# A minibinder for an ORC1/DEAH AAA+ ATPase domain-containing protein from Cyanophyceae

Target sequence: MDGLLNSLYSARSVLVTSGEGMGKTYLVRRVWERLLAEGVVCEYFEPATPKTVLMAIADMAGVDIKNLEGRSKTVEVLKQELIQWFSVNRAVLIFDDAHYLEVKFRLWLKKLKDVGVPILLAATNPPRTDLFIYVPRIELKPLAE

Starting binder: MLEEIEKELARLRDIMFTLQRMFVAALENEDKKTDKIVRKLRREYTNRHFSLVKFYFELKAAQ

Co-folded model of the target and the binder:
């Protein structure tokens, strides 16, 4: 856990991998709560559609999800505004079961990582593509004791 | 004691995740009444969760 926290504090992203049922969810939820306790702006996400996740991130950031006409902003507008928000604000994003996220959304997450947003990913046997090859891995091992 | 707090953290997390899904659904359906109610509940449970998280780690550090 301390190694994950140190990476996230250094604005580095990290991927936690393992087989199913190895405690990834427990670990990343505890990291989320530890960050909260230390006053870090952060949010934990279960897999969902890109729009759902973007609206939840906007709510965390206090970015208005409605335009001046009172209608919901599009996915593309939210993406642009959130990248702008992260350019001047610090926050940590945590994605559990990240292997279920859509490829197009993972491409956008890579843009966030590249501008210095620390992202914690948990995934079971993630494909060796896109975001997953650009983030250092930590593999959870079976408990010996 | 720590075990009971961990169970309560899990319960609060489940409620918060349910509220997050309800929040997005209310926005997608333009349901302004539900939107207001869910926003209030999300704030209340976020505060309860934060308070319990702080207590949990303080207690753990005292062990």
């Amino acid at each position: 856990m301390d190694g994950l926290l140190n990476s996230l504090y250094s604005a580095r992203s990290v991927l936690v991998t393992s087989g199913e049922g190895m405690g990834k969810t427990y670990l990343v939820r505890r990291v989320w709560e530890r960050l909260l306790a230390e006053g870090v702006v952060c949010e934990y996400f279960e897999p969902a559609t890109p729009k759902t996740v973007l609206m939840a991130i906007a709510d965390m950031a206090g970015v208005d999800i409605k335009n001046l006409e009172g209608r919901s902003k599009t996915v593309e507008v939210l993406k642009q505004e959130l990248i702008q928000w992260f350019s001047v604000n610090r926050a940590v994003l945590i994605f559990d079961d990240a292997h279920y996220l859509e490829v197009k959304f993972r491409l956008w997450l890579k843009k966030l990582k590249d501008v210095g947003v620390p992202i914690l990913l948990a995934a079971t046997n993630p494909p060796r593509t896109d975001l997953f090859i650009y983030v250092p891995r930590i593999e959870l091992k079976p408990l010996a004791e | 004691m720590l075990e009971e707090i961990e169970k309560e953290l899990a319960r609060l997390r489940d409620i918060m995740f349910t509220l997050q899904r309800m929040f997005v659904a209310a926005l997608e359906n333009e349901d302004k009444k539900t939107d207001k109610i869910v926003r209030k509940l999300r704030r209340e449970y976020t505060n309860r969760h934060f308070s319990l998280v702080k207590f949990y780690f303080e207690l753990k550090a005292a062990q």

All structures and binding outcomes here are computed predictions, not measurements.

## R13K and F17H

With R13K and F17H, is the binder predicted to become less sticky toward the target? Yes, less sticky than the parent (the best design so far), which stays.

In the parent's first helix, R13 forms a salt bridge with target E33, and F17 rests against target W32, Y44 and E46. The mutant cannot be placed reliably, so neither change can be singled out.

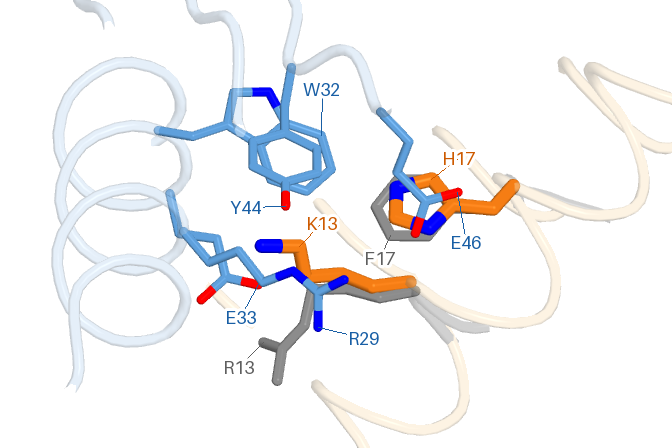
R13K and F17H overlaid on the parent's pose near target R29, W32, E33, Y44 and E46, with old side chains gray, new ones orange and target residues blue. Throughout, dashed lines are the polar contacts of just the one model drawn; the text counts only contacts that most of the models share.

## D14A and H49Y

Does the D14A, H49Y mutant bind more tightly or more loosely in the model? Far more tightly, and it becomes the parent.

Position 14 makes no steady contact either way. In the second helix, H49 lies against target W32 and hydrogen-bonds to E33, whereas Y49 leans on L36 and hydrogen-bonds to the backbone of L36 and A37. The pose shifts: binder R13 leaves target R29 and E33, binder R13 and M16 meet L36, and binder Q20 bonds to the backbone of target Y44. The longer tyrosine plausibly drives this, though it is not tested alone.

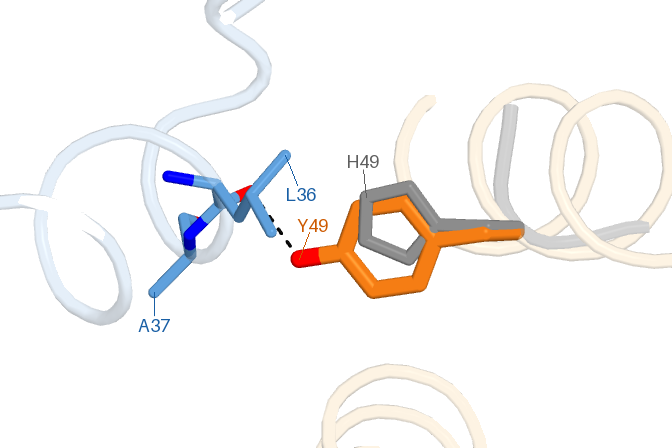
H49Y beside target L36 and A37, with the old binder overlaid on the new pose.

## F23M and V24H

If F23M and V24H were the only differences, would predicted binding stay the same? No, it would fall sharply, so the parent stays.

In the parent's first helix, F23 covers target A56 and D59, while V24 sits against F45 and T52. A bulkier, polar histidine may fit the valine's spot poorly, but the mutant has no dependable pose to confirm this.

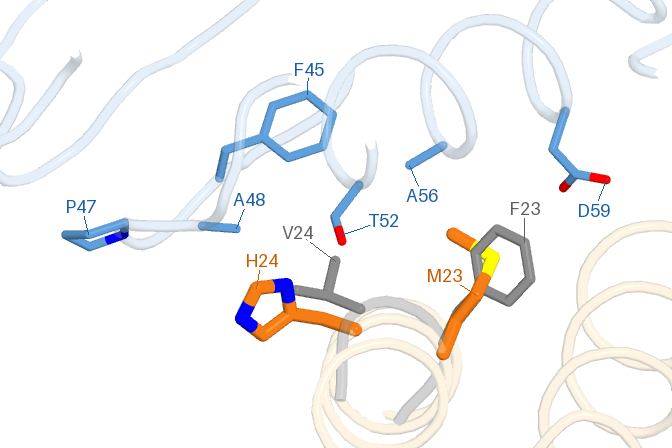
V24H and F23M overlaid on the parent's pose near target F45, T52, A56 and D59.

## F23V, F50M and V53A

Are F23V, F50M and V53A expected to increase affinity? No, a large decrease is expected, and they are dropped.

Binder F50 normally lies along the target's G39–V41 loop, with V53 also against G39. All three changes shrink hydrophobic side chains, which may cost too much buried surface, though the mutant's placement is uncertain.

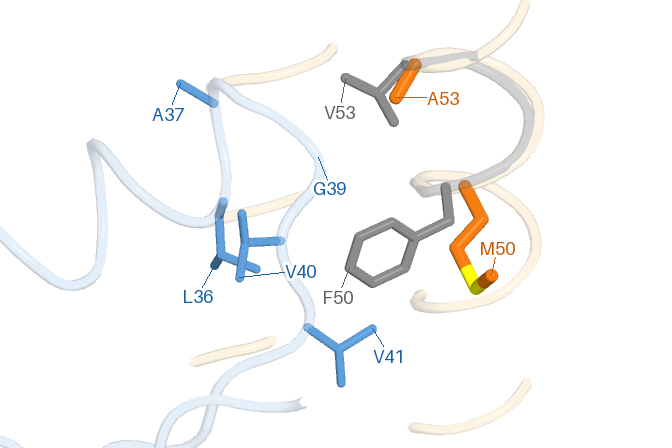
F50M and V53A overlaid on the parent's pose near target L36, A37 and G39–V41.

## T46R

Say we engineer T46R into the binder: gain, loss or no real change in predicted binding? A gain, and it is carried forward.

T46, in the second helix, has no steady partner. Arginine reaches a target helix, forming a salt bridge with D59, hydrogen-bonding to its backbone and resting on M60. Length and positive charge appear to suit this acidic spot.

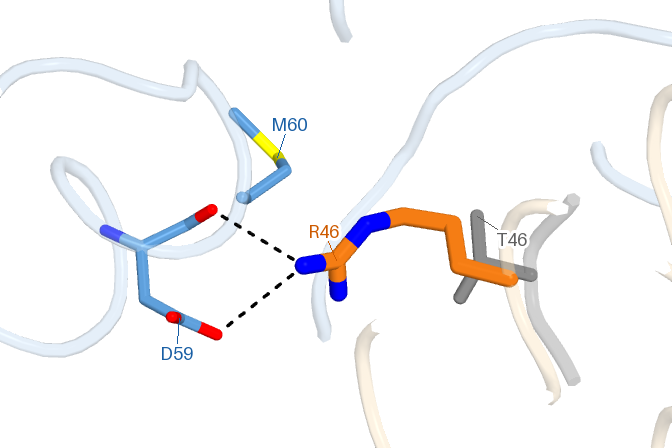
T46R with target D59 and M60.

## R21K

Does R21K weaken the modelled interaction? No, it is essentially unaffected, and the parent stays.

Either side chain makes a salt bridge from the first helix to target E46, suggesting that the charge is what counts. Binder R46 loses its backbone bond to target D59 at no evident cost.

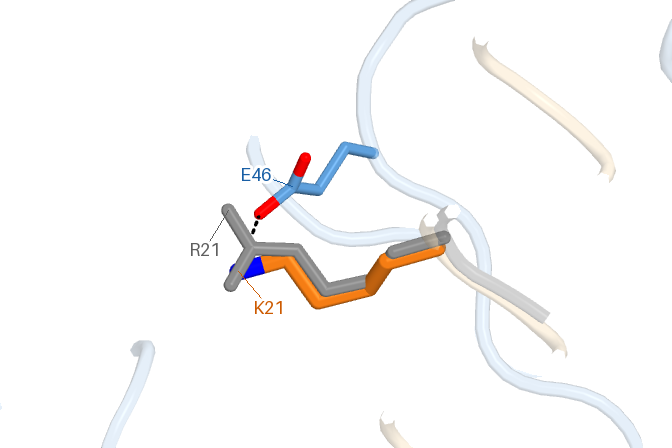
R21K with target E46.

## F17Y, F23L and F57I

With F17Y, F23L and F57I, does the modelled binder become less sticky? No, it is about equally sticky, and none is kept.

Y17 retains phenylalanine's contacts with target R29, W32 and Y44 and adds a hydrogen bond to R29. L23 still covers target A56 and D59, and I57 still meets E38. Similar side chains seem to do similar jobs.

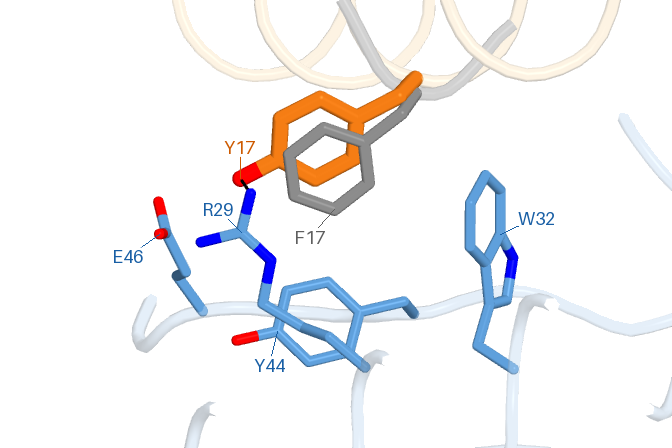
F17Y among target R29, W32, Y44 and E46.

## R21K, D35E and F57K

Is the R21K, D35E, F57K mutant predicted to bind more tightly or more loosely? More tightly, and all three changes enter the parent.

K21 keeps the bridge to target E46. E35 grazes target M55 and I65, where D35 had no steady contact. K57 trades phenylalanine's packing against target E38 for a hydrogen bond to its backbone. Since R21K alone is neutral, the benefit probably comes from one or both second-helix changes.

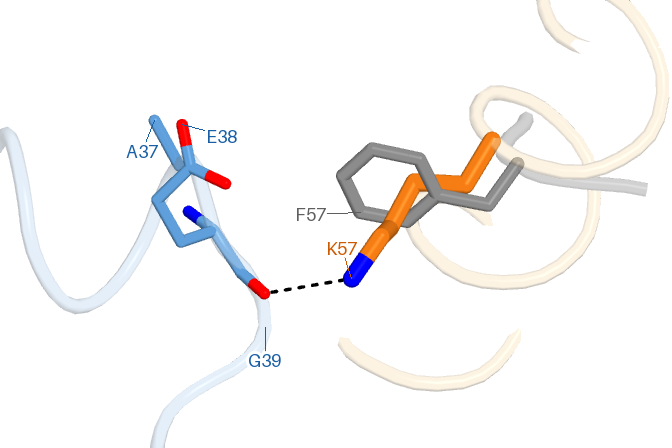
F57K beside target A37, E38 and G39.

## F23K and Y49R

If only F23K and Y49R differed from the parent, would computed binding hold? No, it would drop steeply, and both are discarded.

Charged chains replace the rings that cover target A56 and D59 (F23) and engage L36 and A37 (Y49). These spots may need nonpolar bulk, but no trustworthy pose emerges to show which change matters.

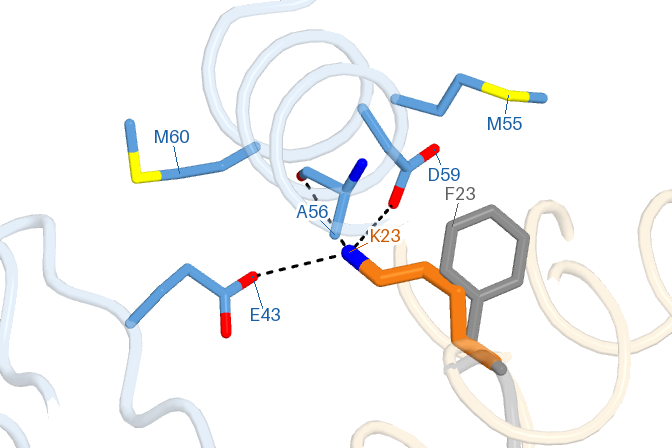
F23K near target E43, M55, A56, D59 and M60.

## F17N

Is F17N expected to raise affinity? No, a decrease is expected, so F17 stays.

N17 hydrogen-bonds to target R29 and still touches W32, but loses Y44. Binder K21 gives up its bridge to target E46 and nears the like-charged R29, while binder R13 and M16 lose W32 and L36, respectively. The small polar residue seems to loosen this patch with too little in return.

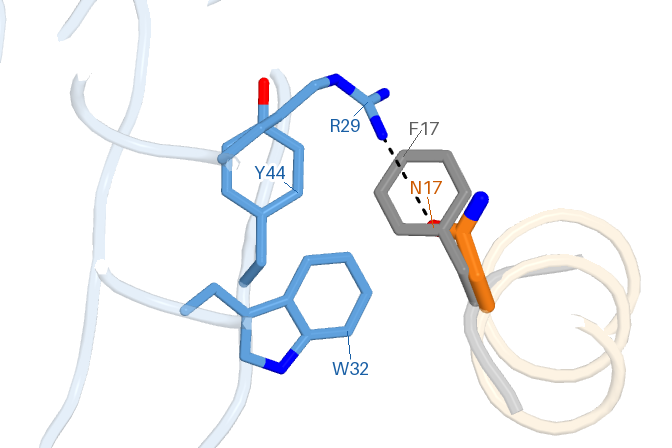
F17N with target R29, W32 and Y44.

## Q20R, K21R and R46T

Say we introduce Q20R, K21R and R46T: what happens to predicted binding? A loss, and the parent stands.

R20 keeps glutamine's backbone bond to target Y44, gives up E43 and bridges to E46. R21 also bridges to E46 but sits near target R29. T46 forfeits arginine's hold on target D59 and M60, a likely contributor because it reverses an earlier gain.

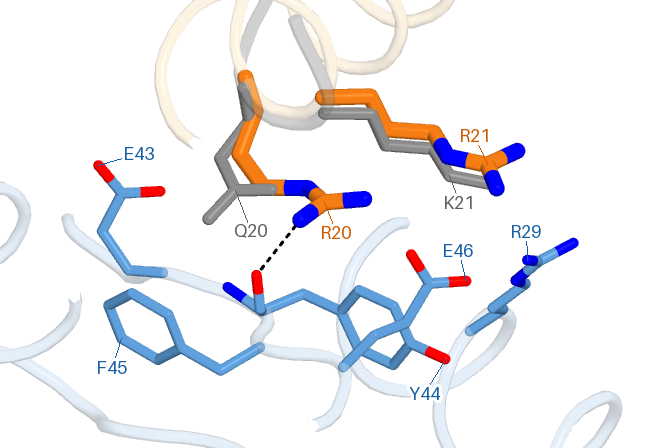
Q20R and K21R near target R29 and E43–E46.

## M16W, R39N and Y49E

Do M16W, R39N and Y49E weaken the predicted interaction? Yes, greatly, and none is retained.

In the parent, M16 and Y49 both touch target L36, and R39 bridges to target D59. Tryptophan could crowd the leucine, glutamate suits it poorly, and asparagine cannot form a salt bridge. Without a reliable pose, these remain guesses.

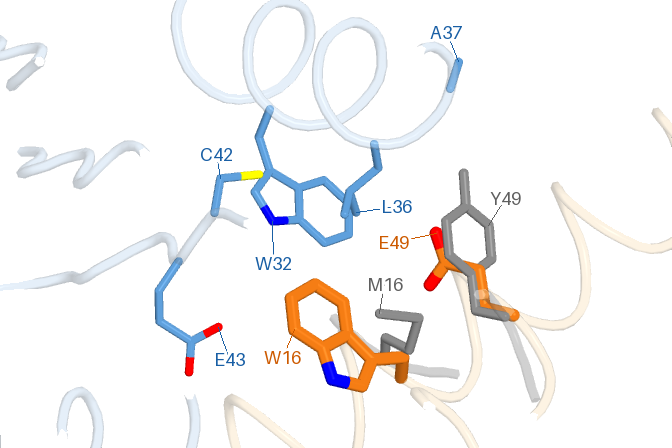
M16W and Y49E overlaid on the parent's pose near target W32, L36, A37, C42 and E43.

## R13Q and F17L

With R13Q and F17L, is the binder expected to be less sticky? No, about as sticky, so the parent continues.

Q13 keeps arginine's contact with target W32 and trades L36 for E33, bonding to its backbone. L17 holds target W32 and Y44 but loses R29. A charge at position 13 appears dispensable here.

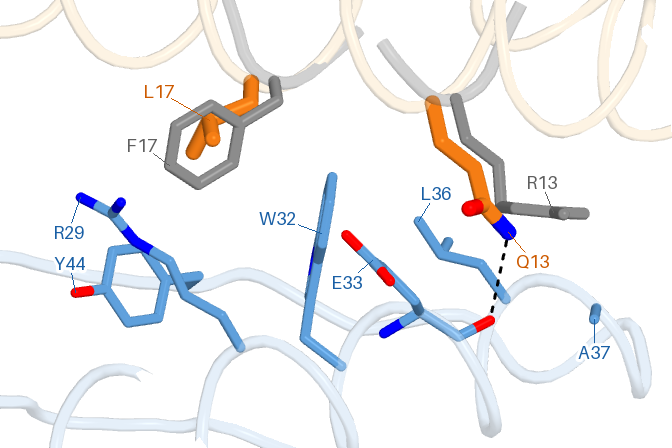
R13Q and F17L near target R29, W32, E33, L36 and Y44.

## F17L

Does F17L alone make modelled binding tighter or looser? Neither; it binds about as well and is not adopted.

Leucine again loses target R29 while touching W32 and Y44, so an aromatic ring seems unnecessary. Binder K21 approaches target R29 without an apparent penalty.

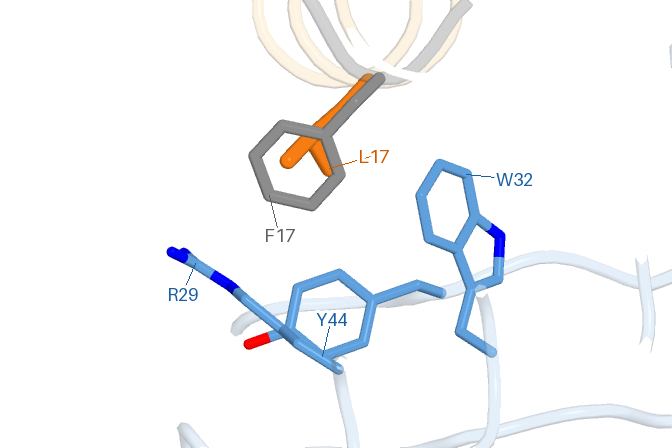
F17L with target R29, W32 and Y44.

## E35L and K57G

If E35L and K57G were the only differences, would predicted binding remain the same? No, it would decrease, and the parent stays.

L35 loses glutamate's light touch on target M55 and I65, and G57 loses lysine's bond to the E38 backbone. Glycine may also destabilize the binder's helix. The two effects cannot be separated.

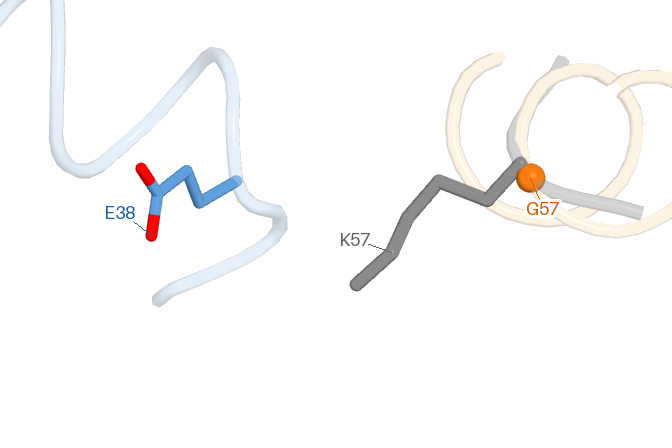
K57G beside target E38.

## R13K, F17D and F50Y

Are R13K, F17D and F50Y expected to increase affinity? No, little change is expected, and they are left out.

K13 keeps target W32 and L36 and adds a salt bridge to E33. D17 loses target Y44 but bridges to R29. Y50 preserves phenylalanine's contacts and bonds to the backbone of target V40. Binder K21 loses its bridge to target E46, while K57 gains one to E38. The new bonds may offset losses resembling those of F17N.

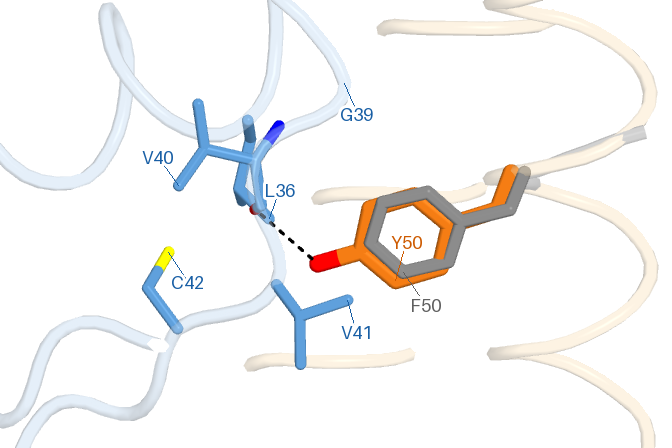
F50Y along target L36 and G39–C42.

## What this target wants

The best design carries D14A, R21K, D35E, T46R, H49Y and F57K, and is predicted to bind far better than the start, with a confidently modelled interface.

Final binder: MLEEIEKELARLRAIMFTLQKMFVAALENEDKKTEKIVRKLRREYRNRYFSLVKFYKELKAAQ

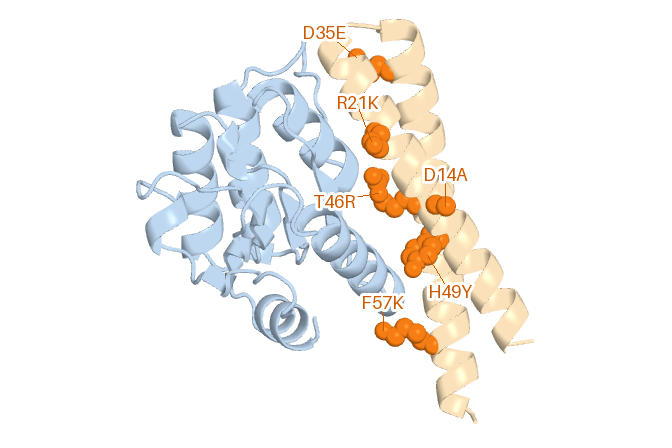
The final complex, with the target pale blue, the binder pale orange and the changed side chains as orange spheres.

On the binder's first helix, the predictions favor hydrophobic side chains: M16 against target L36, phenylalanine or leucine at 17 against W32 and Y44, the same pair at 23 over A56, and V24 and L27 against T52. Around them, binder Q20 bonds to the target's Y44 backbone, lysine or arginine at 21 pairs with E46, and binder E28 bonds to T49 and T52. Position 13 is more forgiving.

On the second helix, they favor tyrosine at 49 for target L36 and A37, and an aromatic ring at 50 for the G39–V41 loop. Binder R39, R42, R43 and R46 all pair with target D59, and R46 gives the clearest isolated gain. E35 and K57 are favored together.

The predictions argue against asparagine at 17 and against losing R46. Charge at 23 or 49, histidine at 24, shrinking 23, 50 and 53 together, and glycine at 57 also look risky, though each appears only alongside other changes.